Interviewer: The target is a GNAT family N-acetyltransferase from Pannonibacter: MTLGIASGRLRLRPLAATDIDRVARFLGDFEVAGMLARVPHPYDRADGLEKLRAAEAAAARWPDVEEIGFAIDHDDGLVGAMSFRALRATPVIGYWLGRPYWGQGLMSEAVRAALGWLFTATGAAAVEASVMQDNPASSALLRKQGFDVIGPDACSSLARCGTVPAIRMRLERAAFLGSSNA

The starting minibinder is: MSLYDELIKLLTKKEITEKDYKEKDKLVEKFLESYSPSMSYELRALEKAVKKFKEKYKKEQEEKKQ

The two are predicted to dock like this:
């Protein structure tokens, strides 16, 4: 399995050492980190280096891993990241985009490319997501990709130091592939 | 639920009881007993979360004394 995906103006590729300063800068921004459940806060360069080590180990063990991730590359640099965790069960997608890159349709493109990769590279029957209720941009994005709300959820947010209400969303493999006339 | 996930859920509670504080110590001990170098990212996240948890508990205890 190749861990590089080209999609229009984006490339989903392995995280690299040259990305870490940007990762730390973007995730050091509370407006970004506060919408994520599993990100250390405050986020510093050492956190990024440990994430790089974990990502390298996962790539080396693929496909026998619980989590796999990608840097989102746009115009010669990392602009965000995405991952699938719980790969041995129903995968859960997570993603973030650096604040300067919001509002440009980049995350929609990245998510669709990643879903295409997941359903081609694995036998997953579905993908799920947990979206904080006060992040309607993310839930709207996932609805456009064909995800449906399947119930309430909660996110334990390290950055917010608390549990926030969320919704659980799900996309079936058959629904994704059936809608993929493009 | 993994031990890491149990810790994160506990460490992010809105109200922290004395029971929660003692439970945090037990779960941290269990995590360290099973620790390996591959878990260094999780350890860093937990260290930061535990610090915030202790500060929050201390503030809540001071407020209750007033």
């Amino acid at each position: 399995m190749t861990l590089g995906i080209a999609s229009g103006r984006l490339r989903l590729r392995p995280l690299a050492a040259t990305d870490i300063d940007r990762v730390a800068r973007f995730l050091g921004d509370f407006e970004v980190a506060g919408m994520l459940a599993r990100v250390p806060h405050p986020y510093d360069r050492a956190d990024g280096l440990e994430k790089l080590r974990a990502a390298e180990a996962a790539a080396a063990r693929w496909p026998d891993v619980e989590e796999i991730g990608f840097a989102i590359d746009h115009d010669d640099g990392l602009v965000g990241a995405m991952s699938f965790r719980a790969l041995r069960a129903t995968p859960v997608i997570g993603y973030w985009l650096g604040r300067p890159y919001w509002g440009q349709g980049l995350m929609s493109e990245a998510v669709r490319a990643a879903l295409g990769w997941l359903f081609t590279a694995t036998g997953a029957a579905a993908v799920e997501a947990s979206v904080m209720q006060d992040n309607p941009a993310s839930s709207a994005l996932l609805r456009k990709q064909g995800f449906d709300v399947i119930g309430p959820d909660a996110c334990s947010s390290l950055a917010r130091c608390g549990t926030v209400p969320a919704i659980r969303m799900r996309l079936e493999r058959a629904a994704f592939l059936g809608s993929s006339n493009a | 639920m993994s031990l890491y996930d149990e810790l994160i859920k506990l460490l992010t509670k809105k109200e922290i009881t004395e029971k929660d504080y003692k439970e945090k110590d037990k779960l941290v001990e269990k995590f360290l007993e099973s620790y390996s170098p591959s878990m260094s990212y999780e350890l860093r996240a937990l260290e930061k979360a535990v610090k915030k948890f202790k500060e929050k508990y201390k503030k809540e205890q001071e407020e209750k004394k007033q």

However plausible, all structures and binding effects here are computed, not measured.

The first design puts leucine in place of Asp5 and phenylalanine in place of Leu11 in helix 1, with tyrosine for Lys52 and arginine for Lys56 in helix 3. The starting binder, our baseline, has no reliable pose, so their contacts are unknown. Is binding better, worse or the same?

Designer: Worse, by prediction. The variant also lacks a dependable placement, so contacts cannot explain why.

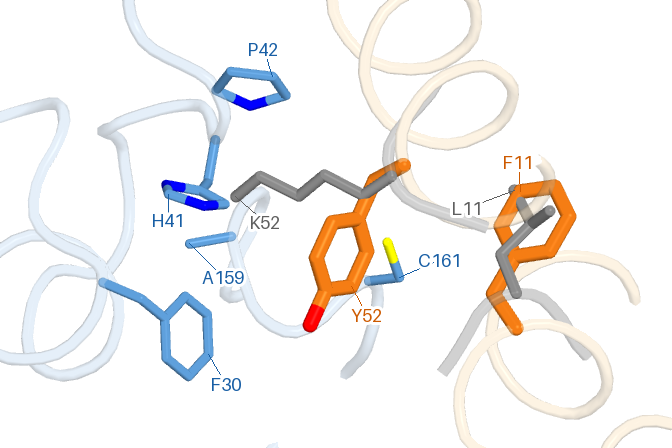
Tyrosine for Lys52 and phenylalanine for Leu11 near target Phe30, His41 and Cys161, with the old binder overlaid on the new pose (old side chains gray, new orange, target blue). Throughout, dashed lines are the polar contacts of just the one model drawn; the text counts only contacts that most of the models share.

Interviewer: Is proline in place of Ser40, in helix 3, an upgrade?

Designer: No, a predicted downgrade. The pose stays uncertain, though proline may distort the local backbone.

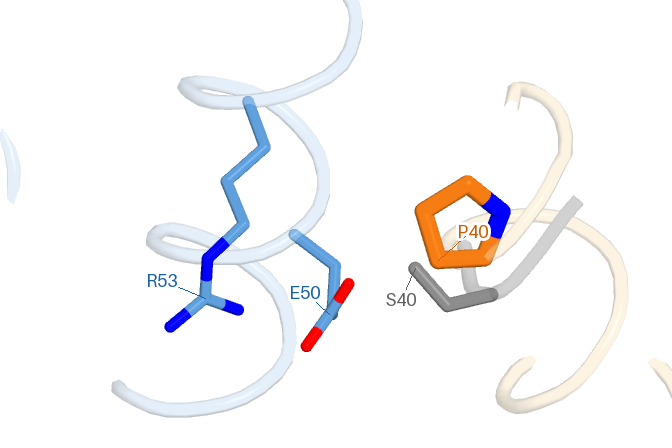
Proline in place of Ser40, near target Glu50 and Arg53.

Interviewer: Suppose someone puts isoleucine in place of both Asp5 and helix 3's Tyr41. Would that improve binding?

Designer: No, it is expected to bind worse. Contacts remain unclear, and neither replacement can be blamed alone.

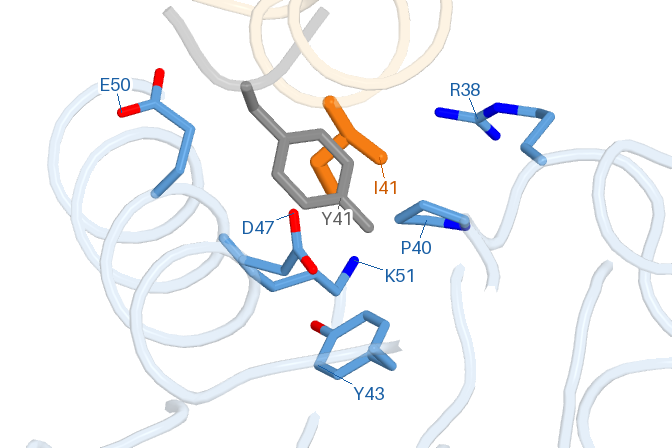
Isoleucine in place of Tyr41, near target Pro40, Tyr43 and Glu50.

Interviewer: With arginine in place of Lys9 in helix 1 and asparagine in place of Arg44 in helix 3, is the binder stronger?

Designer: No, weaker in the prediction, with no trustworthy interface to supply a reason.

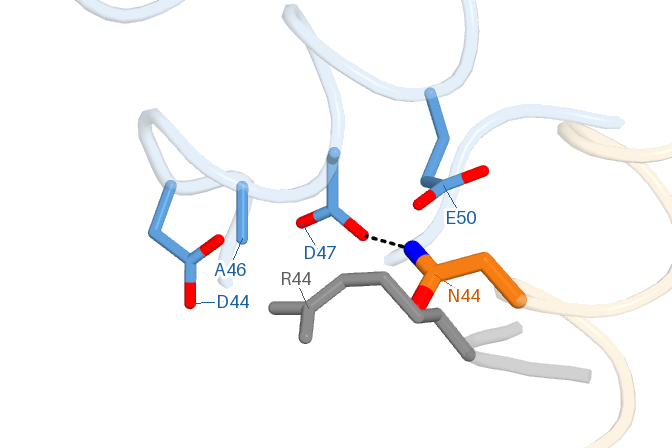
Asparagine in place of binder Arg44, near target Asp44, Asp47 and Glu50.

Interviewer: Is binding impaired by histidine in place of Tyr4 in helix 1, isoleucine for loop residue Pro37, and tryptophan for Arg44 plus tyrosine for Ala45 in helix 3?

Designer: Yes, modelled binding is impaired. The placement is unresolved, and so is the cause.

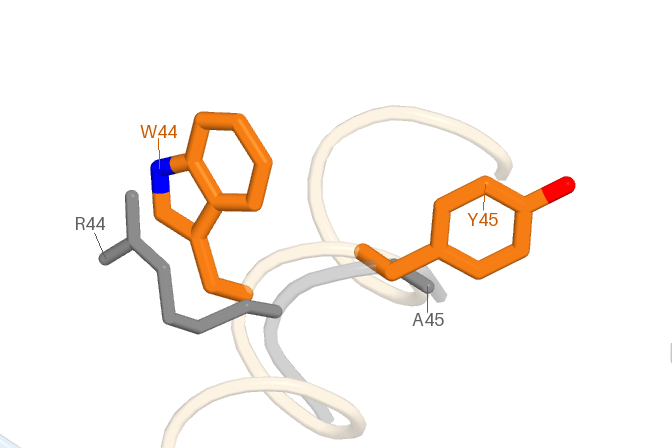
Tryptophan for Arg44 and tyrosine for Ala45, with the old binder overlaid on the new pose.

Interviewer: Is glutamine in place of Asp5 better, worse or the same?

Designer: About the same, as computed. Removing this charge leaves the pose unsettled, and the baseline stays.

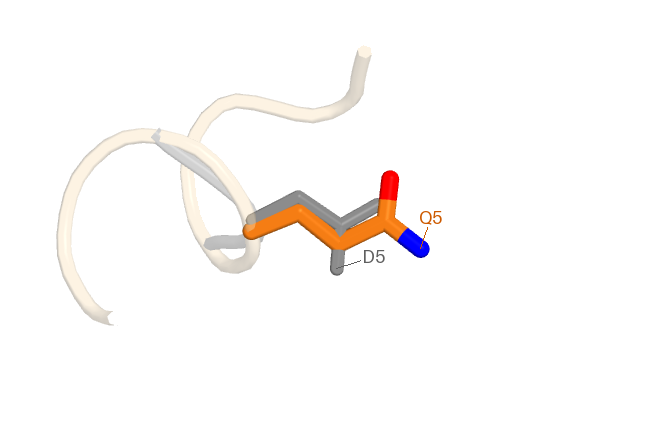
Glutamine in place of Asp5, with the old binder overlaid on the new pose.

Interviewer: Is asparagine in place of Asp5, with leucine in place of Ile8 along the same helix, an upgrade?

Designer: No, a predicted sideways move. Both roughly preserve side-chain size, but there are no reliable contacts to interpret. Neither is kept.

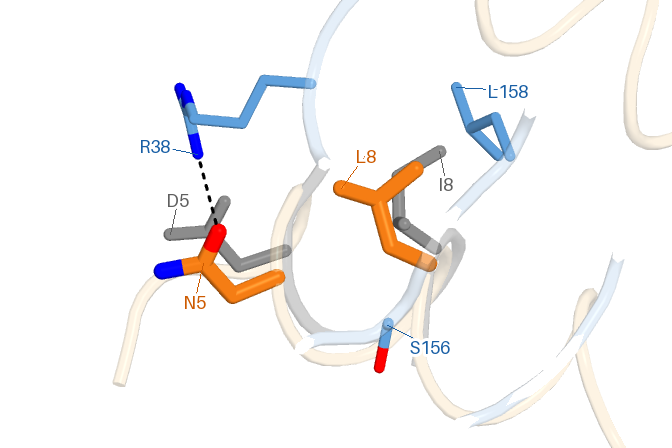
Leucine for Ile8 and asparagine for Asp5, near target Arg38, Ser156 and Leu158.

Interviewer: Suppose aspartate goes in place of Glu42, in helix 3. Would that be an upgrade?

Designer: Yes, a predicted upgrade, and it becomes the baseline. The binder now takes a well-defined pose, with Asp42 forming a salt bridge to target Arg38. The charge is unchanged, so the shorter side chain probably positions it better.

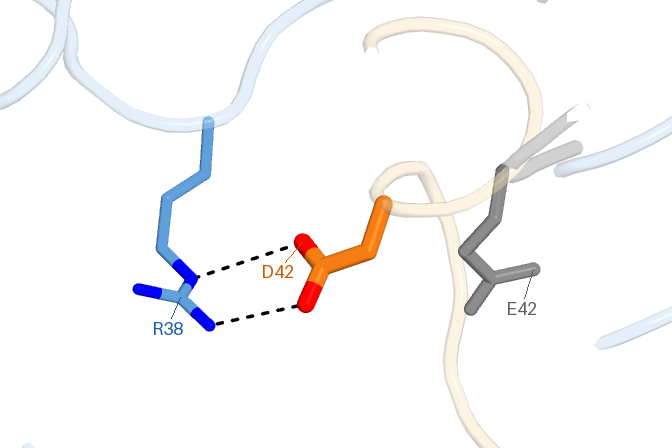
Aspartate in place of Glu42, beside target Arg38.

Interviewer: Binder Lys48, in helix 3, rests against target Pro40, hydrogen-bonds to the backbone of Pro42 and forms salt bridges with Asp44 and Asp47. Does glycine in its place make a stronger binder?

Designer: No, it is predicted to be far weaker, and the pose becomes uncertain. Glycine cannot reach those acids and may also loosen the helix.

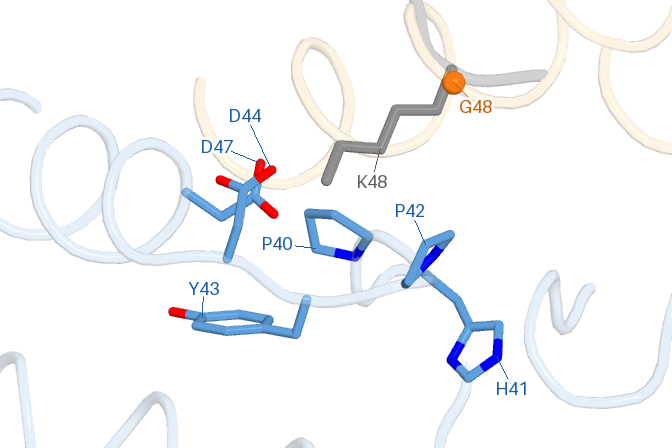
Glycine in place of Lys48, overlaid on the earlier pose near target Pro40, Asp44 and Asp47.

Interviewer: Is binding impaired by arginine in place of Lys48, facing that same acidic patch?

Designer: Yes, the prediction has it impaired, again without a clear pose. Charge alone seems insufficient: lysine's compact tip may fit where arginine's broad one does not. Lys48 stays.

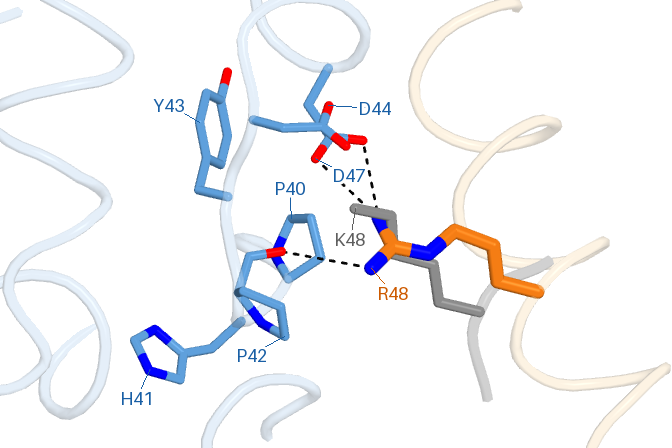
Arginine in place of Lys48, near target Pro42, Asp44 and Asp47.

Interviewer: In helix 1, Tyr4 lies against target Arg38, and Thr12 against target Cys161 and Gly162. With threonine in place of Tyr4 and valine in place of Thr12, is binding better, worse or the same?

Designer: Far better, by prediction, and both enter the baseline. Thr4 still meets target Arg38, while Val12 keeps the old contacts and adds target Leu158. Elsewhere, binder Asp5 gains a salt bridge to target Arg85, Ile8 reaches target Arg38, and Ser38 meets target Ala57. Exchanging a hydroxyl for a methyl at position 12 plausibly suits the nonpolar leucine, though neither replacement is tested alone.

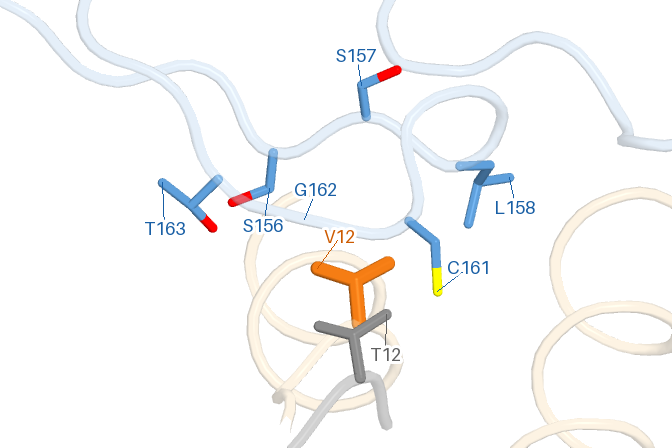
Valine in place of Thr12, near target Leu158, Cys161 and Gly162.

Interviewer: Binder Asp5 now pairs with target Arg38 and Arg85, Ile8 and Val12 both touch target Leu158, and Lys52 hydrogen-bonds to the backbone of target His41. Is asparagine in place of Asp5, with glutamate for Ile8, threonine for Val12 and phenylalanine for Lys52, an upgrade?

Designer: No, a large predicted downgrade, with no dependable placement. Polar groups on a nonpolar patch, lost salt bridges and a missing hydrogen-bond donor could all contribute.

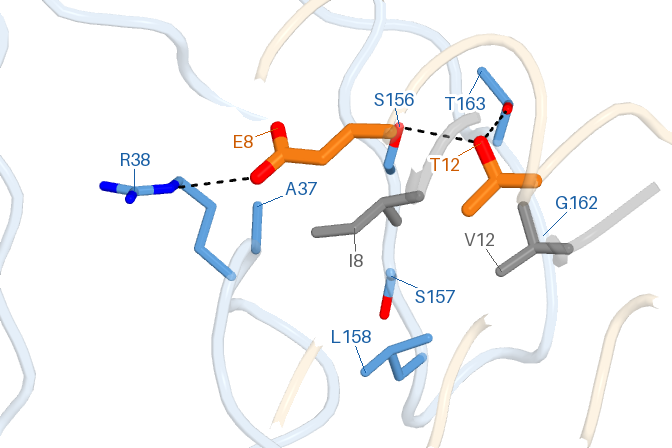
Threonine for Val12 and glutamate for Ile8, near target Arg38, Leu158 and Gly162.

Interviewer: Suppose glutamate goes in place of Ser34 and Ser38, and glycine in place of Tyr41 and Ala49. Ser34, in helix 2, has no lasting contact, while loop residue Ser38 touches target Ala57 and Ala58. In helix 3, Tyr41 lies against target Pro40, Tyr43, Glu50 and Lys51, hydrogen-bonding to Tyr43, and Ala49 grazes target Leu158. Would that be an upgrade?

Designer: Yes, a computed upgrade, and all four are carried forward. Glu38 keeps the alanine contacts and adds a salt bridge to target Arg61. Glu34 still lacks a steady partner, and the glycines only brush the target. Binder Ser40 shifts its hydrogen bonding to the backbones of target Glu50 and Ala54. The new charge pair may help, and losing the ring may let the helix resettle, but the effects cannot be separated.

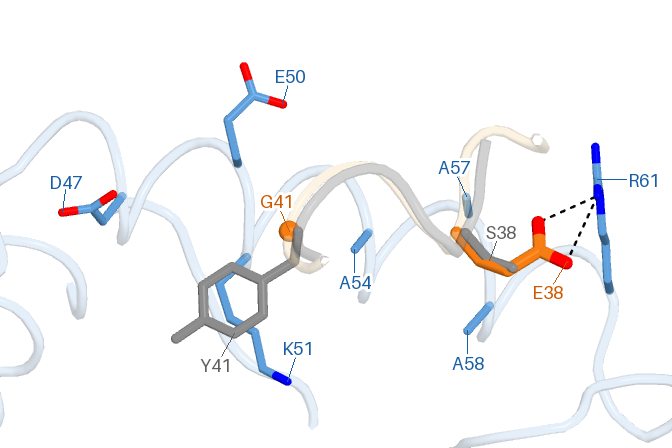
Glycine for Tyr41 and glutamate for Ser38, near target Glu50, Ala57 and Arg61.

Interviewer: Binder Asp42 pairs with target Arg38 but sits near target Glu67. Binder Arg44 and Lys48 bridge to target Asp44 and Asp47, and Ala45 touches target Pro40. Does arginine in place of both Asp42 and Lys48, with serine for Arg44 and glycine for Ala45, give a stronger binder?

Designer: No, a much weaker one in the prediction, and its placement is unclear. Arg42 might repel target Arg38, and serine cannot supply Arg44's salt bridges. Arginine at 48 is also unfavorable alone in the earlier design.

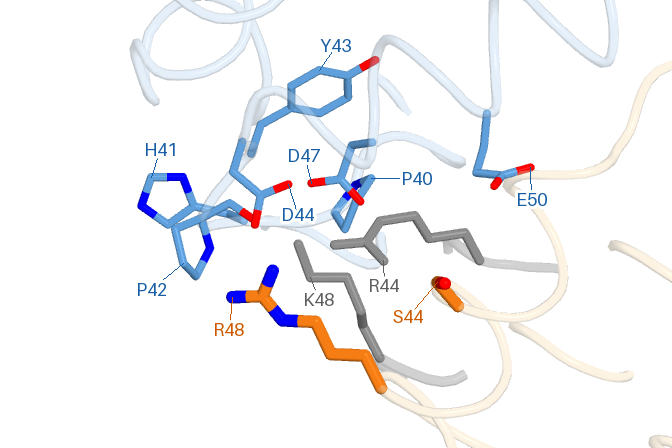
Arginine for Lys48 and serine for Arg44, overlaid on the earlier pose near target Asp44, Asp47 and Glu50.

Interviewer: Binder Ser40 hydrogen-bonds to the target backbone, and Gly41 skims target Glu50, Lys51 and Ala54. Is binding impaired by glutamine in place of Ser40 and methionine in place of Gly41?

Designer: Yes, predicted binding is severely impaired. Gln40 lies against target Glu67 instead, and Met41 finds no stable partner. Binder Tyr35 gains a hydrogen bond to target Arg53, but Asp42 loses its bridge to target Arg38 and approaches the like-charged target Glu50. The longer side chains probably push the helix out of position.

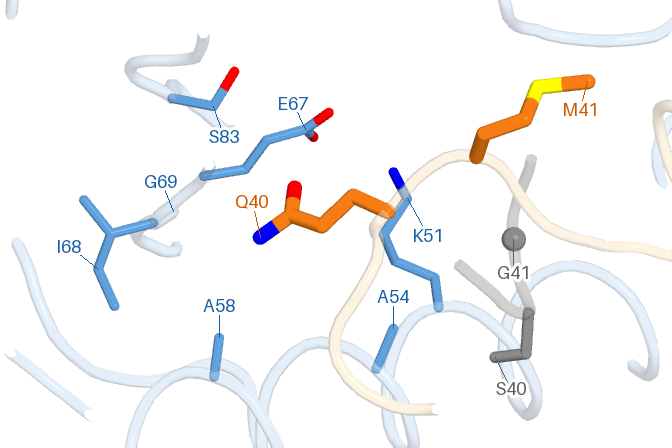
Glutamine for Ser40 and methionine for Gly41 near target Lys51, Ala54 and Glu67, with the old binder overlaid on the new pose.

Interviewer: Which design is best overall?

Designer: The one carrying Thr4, Val12, Glu34, Glu38, Gly41, Asp42 and Gly49, which has a confident modelled interface and is predicted to bind far better than the start: MSLTDELIKLLVKKEITEKDYKEKDKLVEKFLEEYSPEMSGDLRALEKGVKKFKEKYKKEQEEKKQ

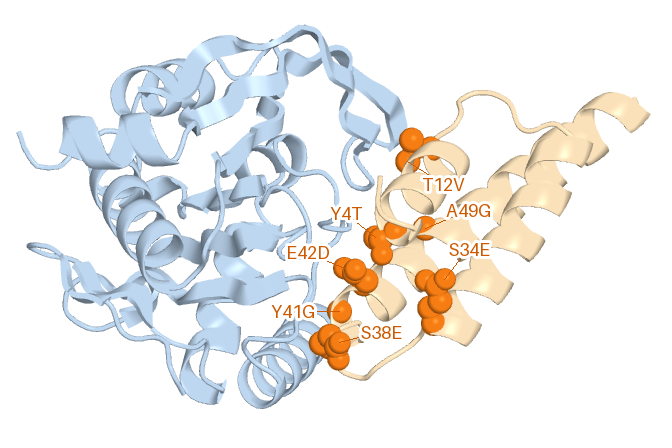
The final complex, with the target pale blue, the binder pale orange and side chains that differ from the start as orange spheres.

Interviewer: What does this target want from a binder?

Designer: The predictions favor matched charges beside a small nonpolar patch. Target Arg38 takes short acids at binder positions 5 and 42, with a hydrogen bond from Ser2 and packing from Thr4. Target Asp44 and Asp47 take the binder's basic Arg44 and Lys48, and target Arg61 takes Glu38. Nonpolar binder Ile8 and Val12 cover target Leu158, and Ala45 sits on target Pro40. Binder Ser40 and Lys52 hydrogen-bond to the target backbone.

The clearest evidence, from single replacements, supports aspartate at 42 and lysine at 48, and argues against proline at 40. Less certainly, because the changes come in groups, the predictions disfavor polar residues at 8 and 12, a positive charge at 42, losing the charge at 44, and lengthening Ser40 and Gly41 together.